# Designing a nanobody against a cyclophilin-like protein

The target is a cyclophilin-like domain-containing protein from the TACK group.

Target sequence: MNEYLWEEYILEIYGVGSLIIGFNRAEAFSLLNEIERLEYIDTYIIRRGDYVEIPLKIKKGGIGRPGVFERGDLLYNIPLNNLTIPLKKMEVAEASYSLVGKVIEGIEYLDRLGRVTKAVLKKRIK

Starting nanobody, numbered sequentially along its chain: DVQLQASGGGSVQAGGSLRLSCVASQNIDDRYLMGWYRQVPGSQRERVALIFLGGVFYAGSVEGRFTISRDNAKNSIYLQMNNLKPEDSAVYYCRAQLSGVYWGQGTQVTVSS

Co-folded model of the target and the binder:
Amino acid sequence: MNEYLWEEYILEIYGVGSLIIGFNRAEAFSLLNEIERLEYIDTYIIRRGDYVEIPLKIKKGGIGRPGVFERGDLLYNIPLNNLTIPLKKMEVAEASYSLVGKVIEGIEYLDRLGRVTKAVLKKRIK
Amino acid sequence: DVQLQASGGGSVQAGGSLRLSCVASQNIDDRYLMGWYRQVPGSQRERVALIFLGGVFYAGSVEGRFTISRDNAKNSIYLQMNNLKPEDSAVYYCRAQLSGVYWGQGTQVTVSS
Repeated sequence: MNEYLWEEYILEIYGVGSLIIGFNRAEAFSLLNEIERLEYIDTYIIRRGDYVEIPLKIKKGGIGRPGVFERGDLLYNIPLNNLTIPLKKMEVAEASYSLVGKVIEGIEYLDRLGRVTKAVLKKRIK
Repeated sequence: DVQLQASGGGSVQAGGSLRLSCVASQNIDDRYLMGWYRQVPGSQRERVALIFLGGVFYAGSVEGRFTISRDNAKNSIYLQMNNLKPEDSAVYYCRAQLSGVYWGQGTQVTVSS
């Protein structure tokens, strides 16, 4: 089994709380390089019913696949250049998403968000 | 629901090795984030190692000494712990995550100096 580094990040949600997010570096190489270069990304969490979108200011990349994704999976939406987190199991016929990680803690904070909430994505210290 | 059974703990002298095993009650495939946590009485449970889609994470205190591995055919994960130190003494818990999170009962590791 190939061993790749797993990177922990924090998504701070203004007025709500924080998620601990793990990125699989092998799947998210270009994303992580850009996030590390910027040190943090001011962004938003956009509620789309049973999933949320988190816009990025990063180069697009990766190979998408159709599939069944679980609540708390961390997806990169290649056409739209955002992170997507399902809040319920999600079946996707199009090859638009790459599975790049997982929400390790705090997923429940996303269940009660309004339509748009300010957030900051940054590398977790320690 | 996934039931997890951890084993392989015990007492060992500092510098020694142990191998923990965790077997799941049902098929765990690559969609599951699997891992090991540990807890010393009076402290919060801390992440030790995680494995997901072939990627691994290690706490800084164990990096280079511990190795997590996964055998989906045996519905198992393992933690090879080398060069053990007294501060590694704790109850070790395995954890499985798909949409929900499931914990094993834990196995005691005691490292004497």

All structures and binding outcomes here are computed predictions, and none comes from an experiment.

1. What happens when the binder's CDR2 takes F52->W, G54->P and V56->I together? The variant is predicted to be tolerated, with no real gain, so the starting design remains the incumbent. W52 keeps the phenylalanine's contacts with target W6, L99, G101 and K102, but trades a backbone hydrogen bond to N24 for packing. P54 also meets target N24. The backbone bonds from positions 54 and 56 to the target's Y4–W6 stretch disappear, as do those from binder L53 and L98 to target N24 and K102. New packing may roughly offset lost bonds.

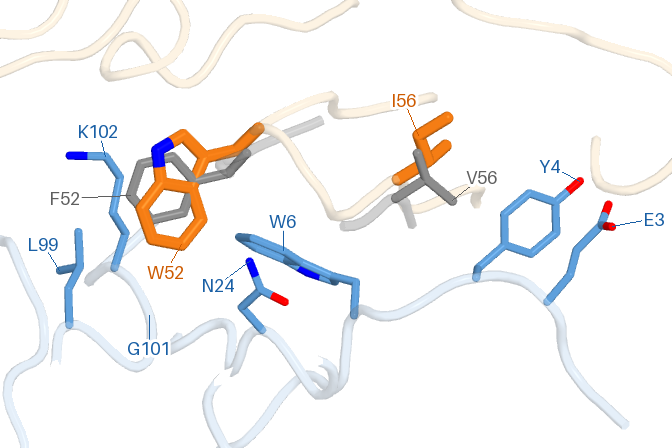
F52->W and V56->I are shown near target Y4, W6, N24 and K102, with old side chains gray, new ones orange and target residues blue. In every panel, a dashed line is a polar contact in that particular model; the text follows the consensus of the predictions, so the two can differ.

2. What if F52->W and V56->I come with G55->A instead? By the model, this variant is more likely to bind, and it becomes the incumbent. Where G55 only grazed the target, alanine rests against L5, W6 and N24. Binder W52 packs as in the previous variant, and I56 keeps the backbone bond to target Y4, though not to W6. The added methyl plausibly fills a small gap, but no mutation is tested alone here.

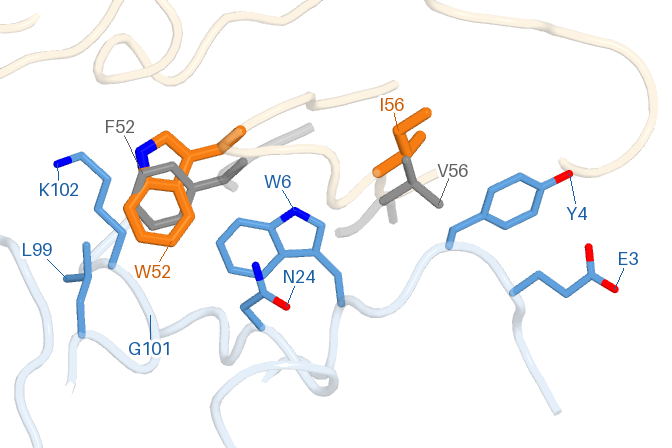
F52->W and V56->I appear beside target Y4, W6, N24, L99 and K102.

3. How does the binder respond to L33->Y, L53->T and R95->L, one in each CDR? The set is predicted to be severely damaging, and the model cannot place the binder reliably. In the incumbent, L33 lies against target W6 and K102, L53 makes little contact, and R95 hydrogen-bonds to the backbone of target I104. Leucine's side chain cannot supply that bond, and tyrosine may crowd position 33, but the effects cannot be separated.

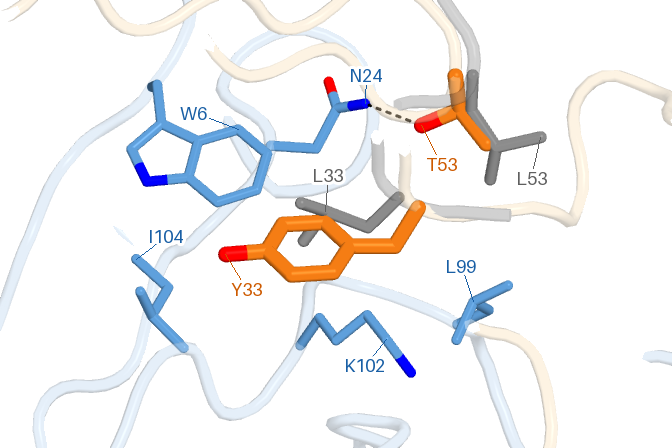
L33->Y and L53->T are drawn with target W6, N24, L99, K102 and I104.

4. What does S99->Y do in CDR3? It makes binding far less likely, by the model. The serine hydrogen-bonds to target E70 and the backbone of R71, both in a loop. With no dependable structure for the variant, the explanation is an inference: an aromatic ring may be too large for a spot so close to that loop.

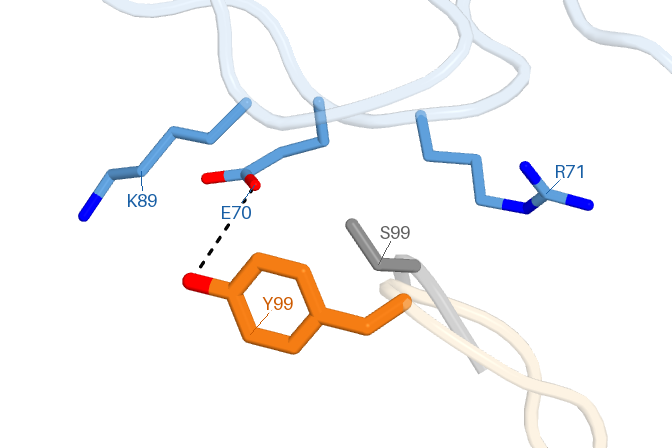
S99->Y is shown with target E70, R71 and K89.

5. How do R31->W in CDR1 and F57->Y in CDR2 fare together? The prediction is that they are strongly damaging, with no trustworthy bound arrangement. Binder R31 forms a salt bridge with target E70, while F57 lies against target W6 and E8. Tryptophan replaces a flexible, charged side chain with a rigid, bulky one, whereas tyrosine adds only a hydroxyl. The first change is more drastic, though this pair alone cannot assign blame.

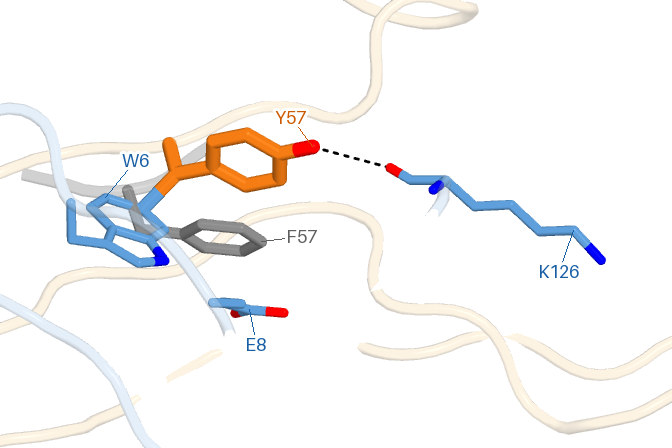
F57->Y appears alongside target W6, E8 and K126.

6. What follows from pairing R95->N with L98->Y in CDR3? This variant is much less likely to bind, by the model, and its position on the target is uncertain. Asparagine may be too short to reach the target's I104 backbone as arginine does, and tyrosine may fit poorly where leucine meets target E70. Both variants that replace R95 fare badly, but each carries other mutations too.

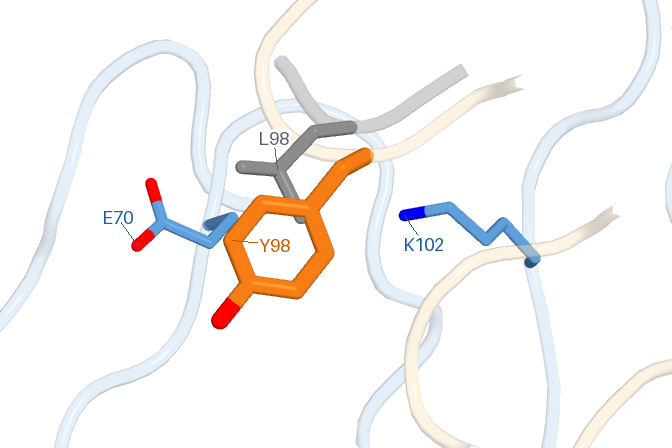
L98->Y is drawn near target E70 and K102.

7. How does S99->H compare with the incumbent's serine? It is predicted to be damaging, though less so than tyrosine. Histidine only brushes target E70 and R71, and the serine's hydrogen bonds to them are gone. Being polar is evidently not enough here, and the two substitutions together suggest that a ring is hard to accommodate beside this loop.

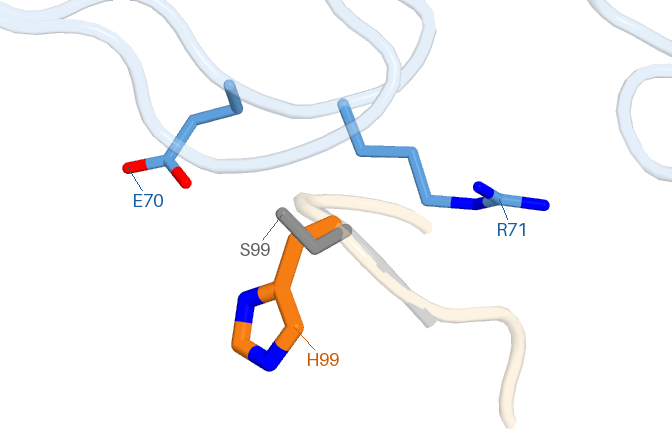
S99->H is shown next to target E70 and R71.

8. What is the effect of Q97->D, which puts a negative charge in CDR3? The model finds it heavily damaging. Glutamine lies along target K102 and hydrogen-bonds to the backbone of V103, while the shorter aspartate hardly reaches either. Binder R31, L98 and S99 also lose their contacts with target E70. A nearby lysine does not guarantee a salt bridge: reach and an amide able to bond with the backbone probably matter more here.

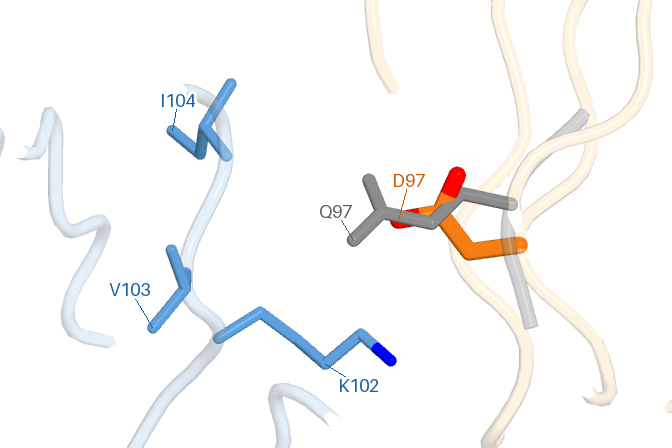
Q97->D appears with target K102, V103 and I104.

9. Does exchanging one aromatic for another, W52->Y, make a difference? It does: binding becomes less likely, by the model. Tyrosine still meets target W6, G101 and K102, but gives up the tryptophan's packing against N24 and L99. The broader indole ring appears better able to span this patch.

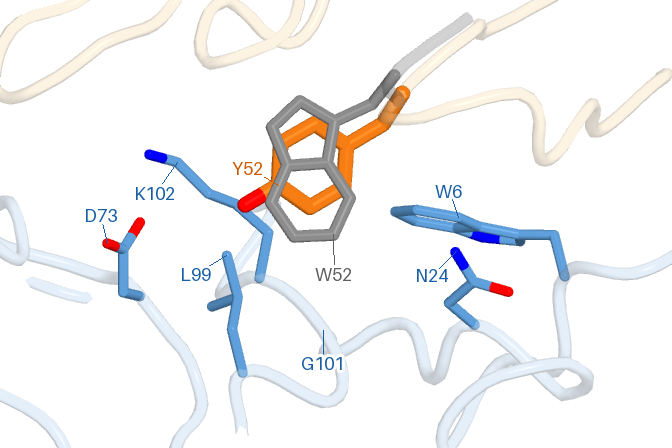
W52->Y is drawn among target W6, N24, L99, G101 and K102.

10. What about L33->E, an acid in CDR1 near target K102? This mutation is predicted to be very damaging, and no reliable complex emerges. The leucine sits against target W6 and K102, whose ring and long hydrocarbon stem can both offer nonpolar surface. Burying a carboxylate there may cost more than attraction to the lysine repays.

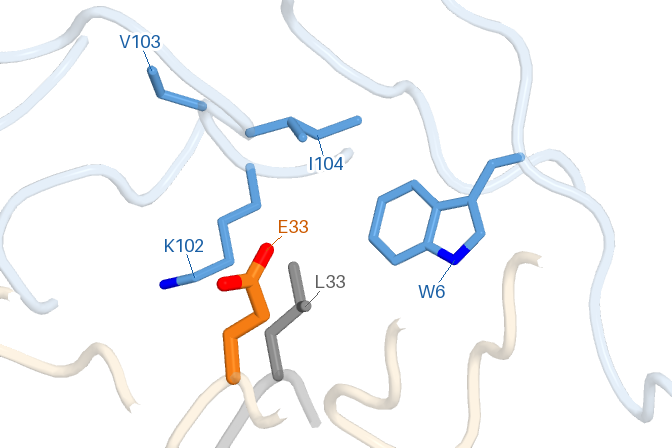
L33->E is shown beside target W6, K102, V103 and I104.

11. Where do L33->W and Y58->L leave the binder? They leave it far less likely to bind, by the model, with no settled placement on the target. Tryptophan adds considerable bulk where L33 meets target W6 and K102, and leucine removes the CDR2 ring that rests against target Y4. Crowding at 33 would agree with the earlier tyrosine variant, but the change at 58 could also contribute.

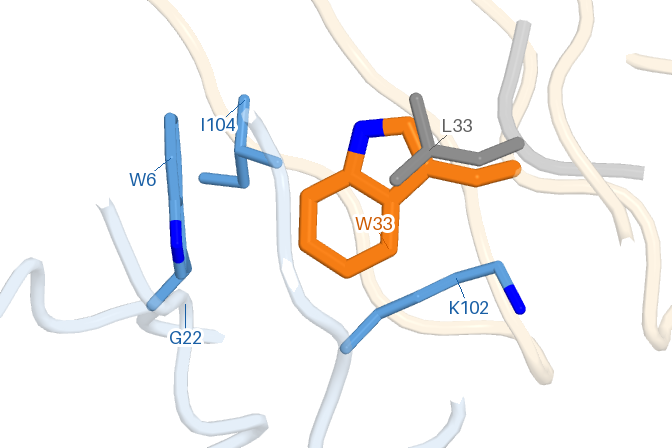
L33->W appears near target W6, G22, K102 and I104.

12. What does G54->P do on its own in the incumbent? It is predicted to be advantageous and is carried forward. The glycine has no lasting contact in this background, whereas proline nestles against target L5 and A26. Binder R47 and S99 gain packing with target I104 and E70, respectively, while W52 loses target W6. In the first variant, proline displaced a backbone bond to target Y4. Here there is none to give up, which may explain the difference.

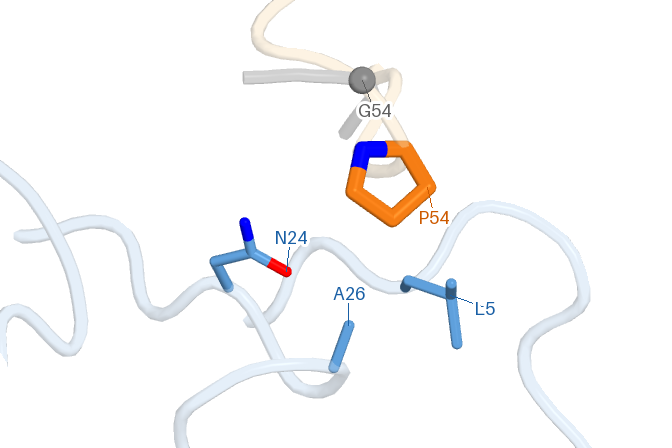
G54->P is drawn with target L5, N24 and A26.

13. What comes of rearranging CDR2 with W52->L, A55->W and I56->M? The combination is predicted to be badly damaging. L52 touches only target W6, abandoning N24, L99, G101 and K102. W55 covers target W6, N24 and L99 and hydrogen-bonds to N24, while M56 pairs its backbone with target Y4 and W6. However, binder P54 loses target L5 and A26. Despite the new contacts, a tryptophan at 55 seems unable to stand in for one at 52.

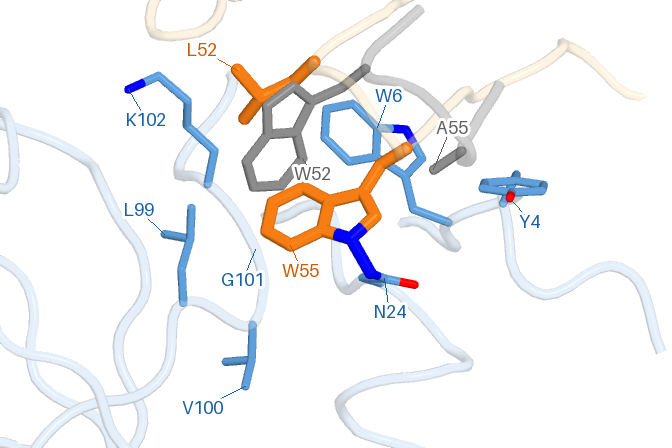
A55->W and W52->L are shown with target W6, N24, L99, G101 and K102.

14. How do L33->V and P54->N change the picture? The model rates this variant more likely to bind, making it the new incumbent. V33 keeps target K102 and exchanges W6 for I104. N54 keeps target L5, leaves A26 and hydrogen-bonds to N24. Elsewhere, binder R31 gains a backbone bond to target K102, framework Y37 bonds to target E105, and W52 regains target W6, although the packing recently gained by binder R47 and S99 goes. A smaller residue at 33 may let the surfaces settle closer, but either mutation could drive the gain.

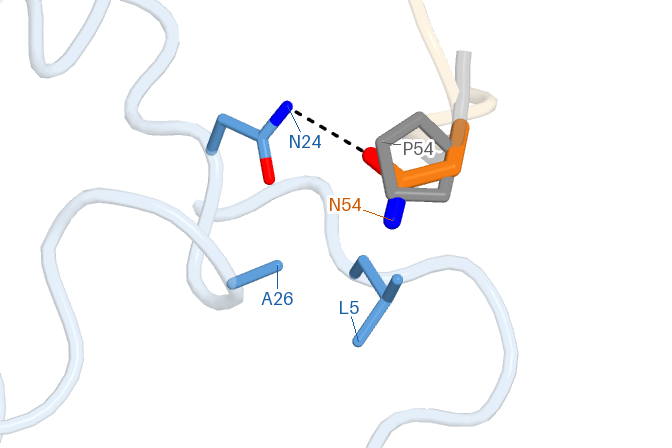
P54->N appears beside target L5, N24 and A26.

15. What results from I56->P in CDR2 with S99->F in CDR3? Binding is much less likely, by the model, which finds no convincing way to seat the variant. I56 pairs its backbone with target Y4, and proline, with its constrained ring and missing amide hydrogen, could disrupt that pairing. Phenylalanine again brings a ring to the position beside target E70 and R71. Either change might be enough.

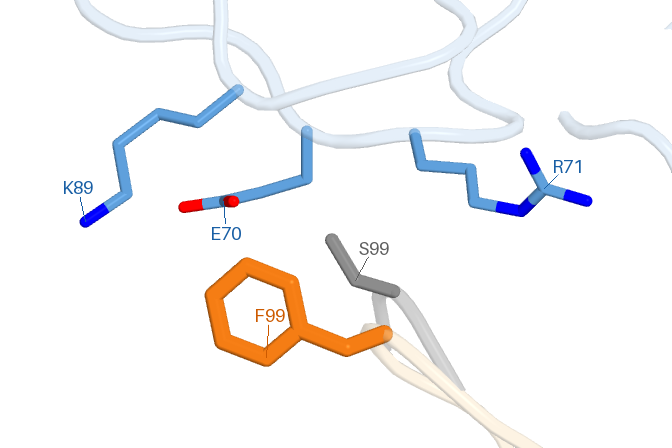
S99->F is drawn near target E70, R71 and K89.

16. What if that side chain is removed altogether, with S99->G? The mutation is predicted to be advantageous, and the incumbent now carries it. Glycine scarcely contacts target E70 and R71, so the serine's hydrogen bonds vanish, along with the salt bridge from binder R31 to target E70. The contacts do not explain the gain. Glycine may relieve crowding or backbone strain, which would fit the poor showing of rings here.

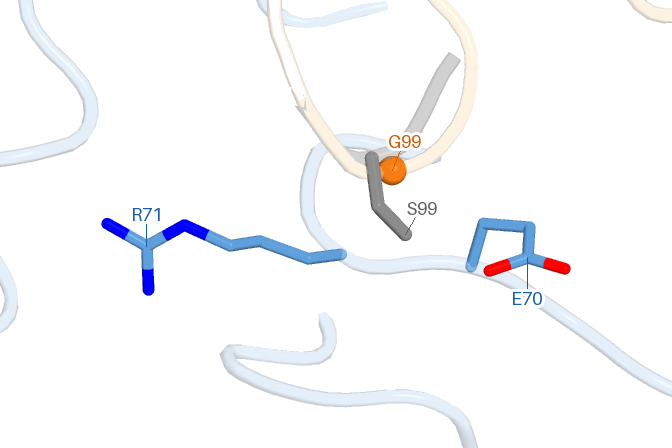
S99->G is shown with target E70 and R71.

17. How does F57->Y behave by itself? It is predicted to be tolerated, leaving the incumbent unchanged. Tyrosine keeps the ring contact with target W6 and reaches K126. Binder L53 picks up target E27, while W52 loses target W6. This neutral result points toward R31->W as the trouble in the fifth variant, although the surrounding design has since changed.

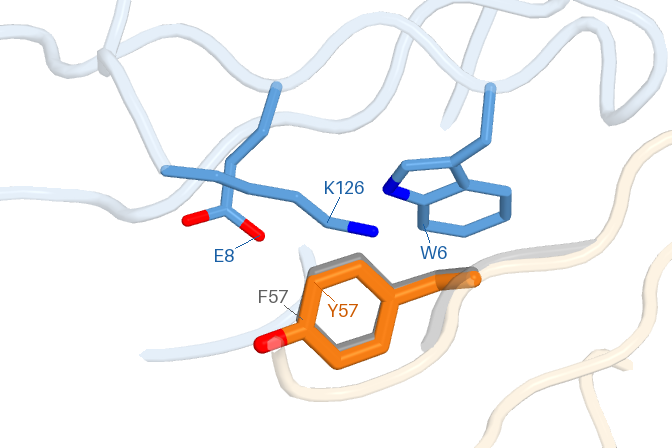
F57->Y is drawn beside target W6, E8 and K126.

The best design is variant 16, which differs from the start by L33->V, F52->W, G54->N, G55->A, V56->I and S99->G. By the model, it is far more likely to bind than the starting nanobody, and its interface is predicted with confidence.

Final sequence: DVQLQASGGGSVQAGGSLRLSCVASQNIDDRYVMGWYRQVPGSQRERVALIWLNAIFYAGSVEGRFTISRDNAKNSIYLQMNNLKPEDSAVYYCRAQLGGVYWGQGTQVTVSS

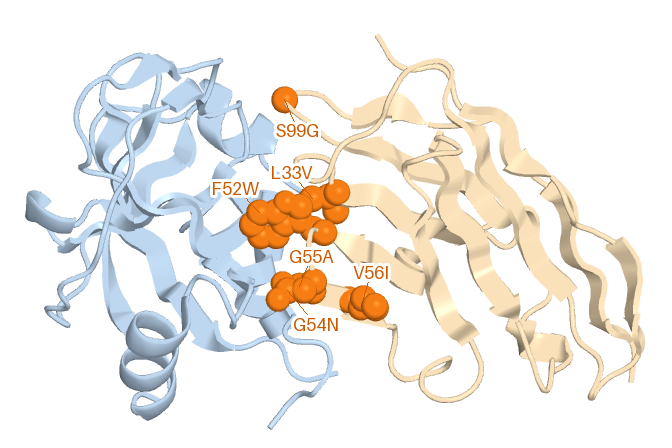
The whole final complex shows the target in pale blue and the binder in pale orange, with side chains that differ from the start as orange spheres.

What does this target want from a binder? In CDR2, the predictions favor a broad aromatic at 52, with tryptophan covering target W6, N24 and the strand from L99 to K102. Around it they favor compact residues: alanine at 55, and asparagine or, in a suitable background, proline at 54. Binder I56 keeps a backbone pairing with target Y4, which Y58 also touches, and either phenylalanine or tyrosine at 57 suits target W6.

Along the target's K102–E105 strand, the favored design has a modest hydrophobic side chain at 33 and long polar ones, R95 and Q97, that reach the target's backbone. The modelled framework contributes as well, with R47 bridging to target E8 and E105, Y37 bonding to E105 and E63 pairing with K126, though no variant tests these positions. At binder 99, glycine fares best of the residues tried.

The predictions argue against rings at binder position 99, glutamate at 33, aspartate at 97 and tyrosine in place of W52. With less certainty, because these mutations come in combinations, they also discourage bulky aromatics at 31, 33, 55 and 98, leucine at 52, proline at 56 and the loss of R95.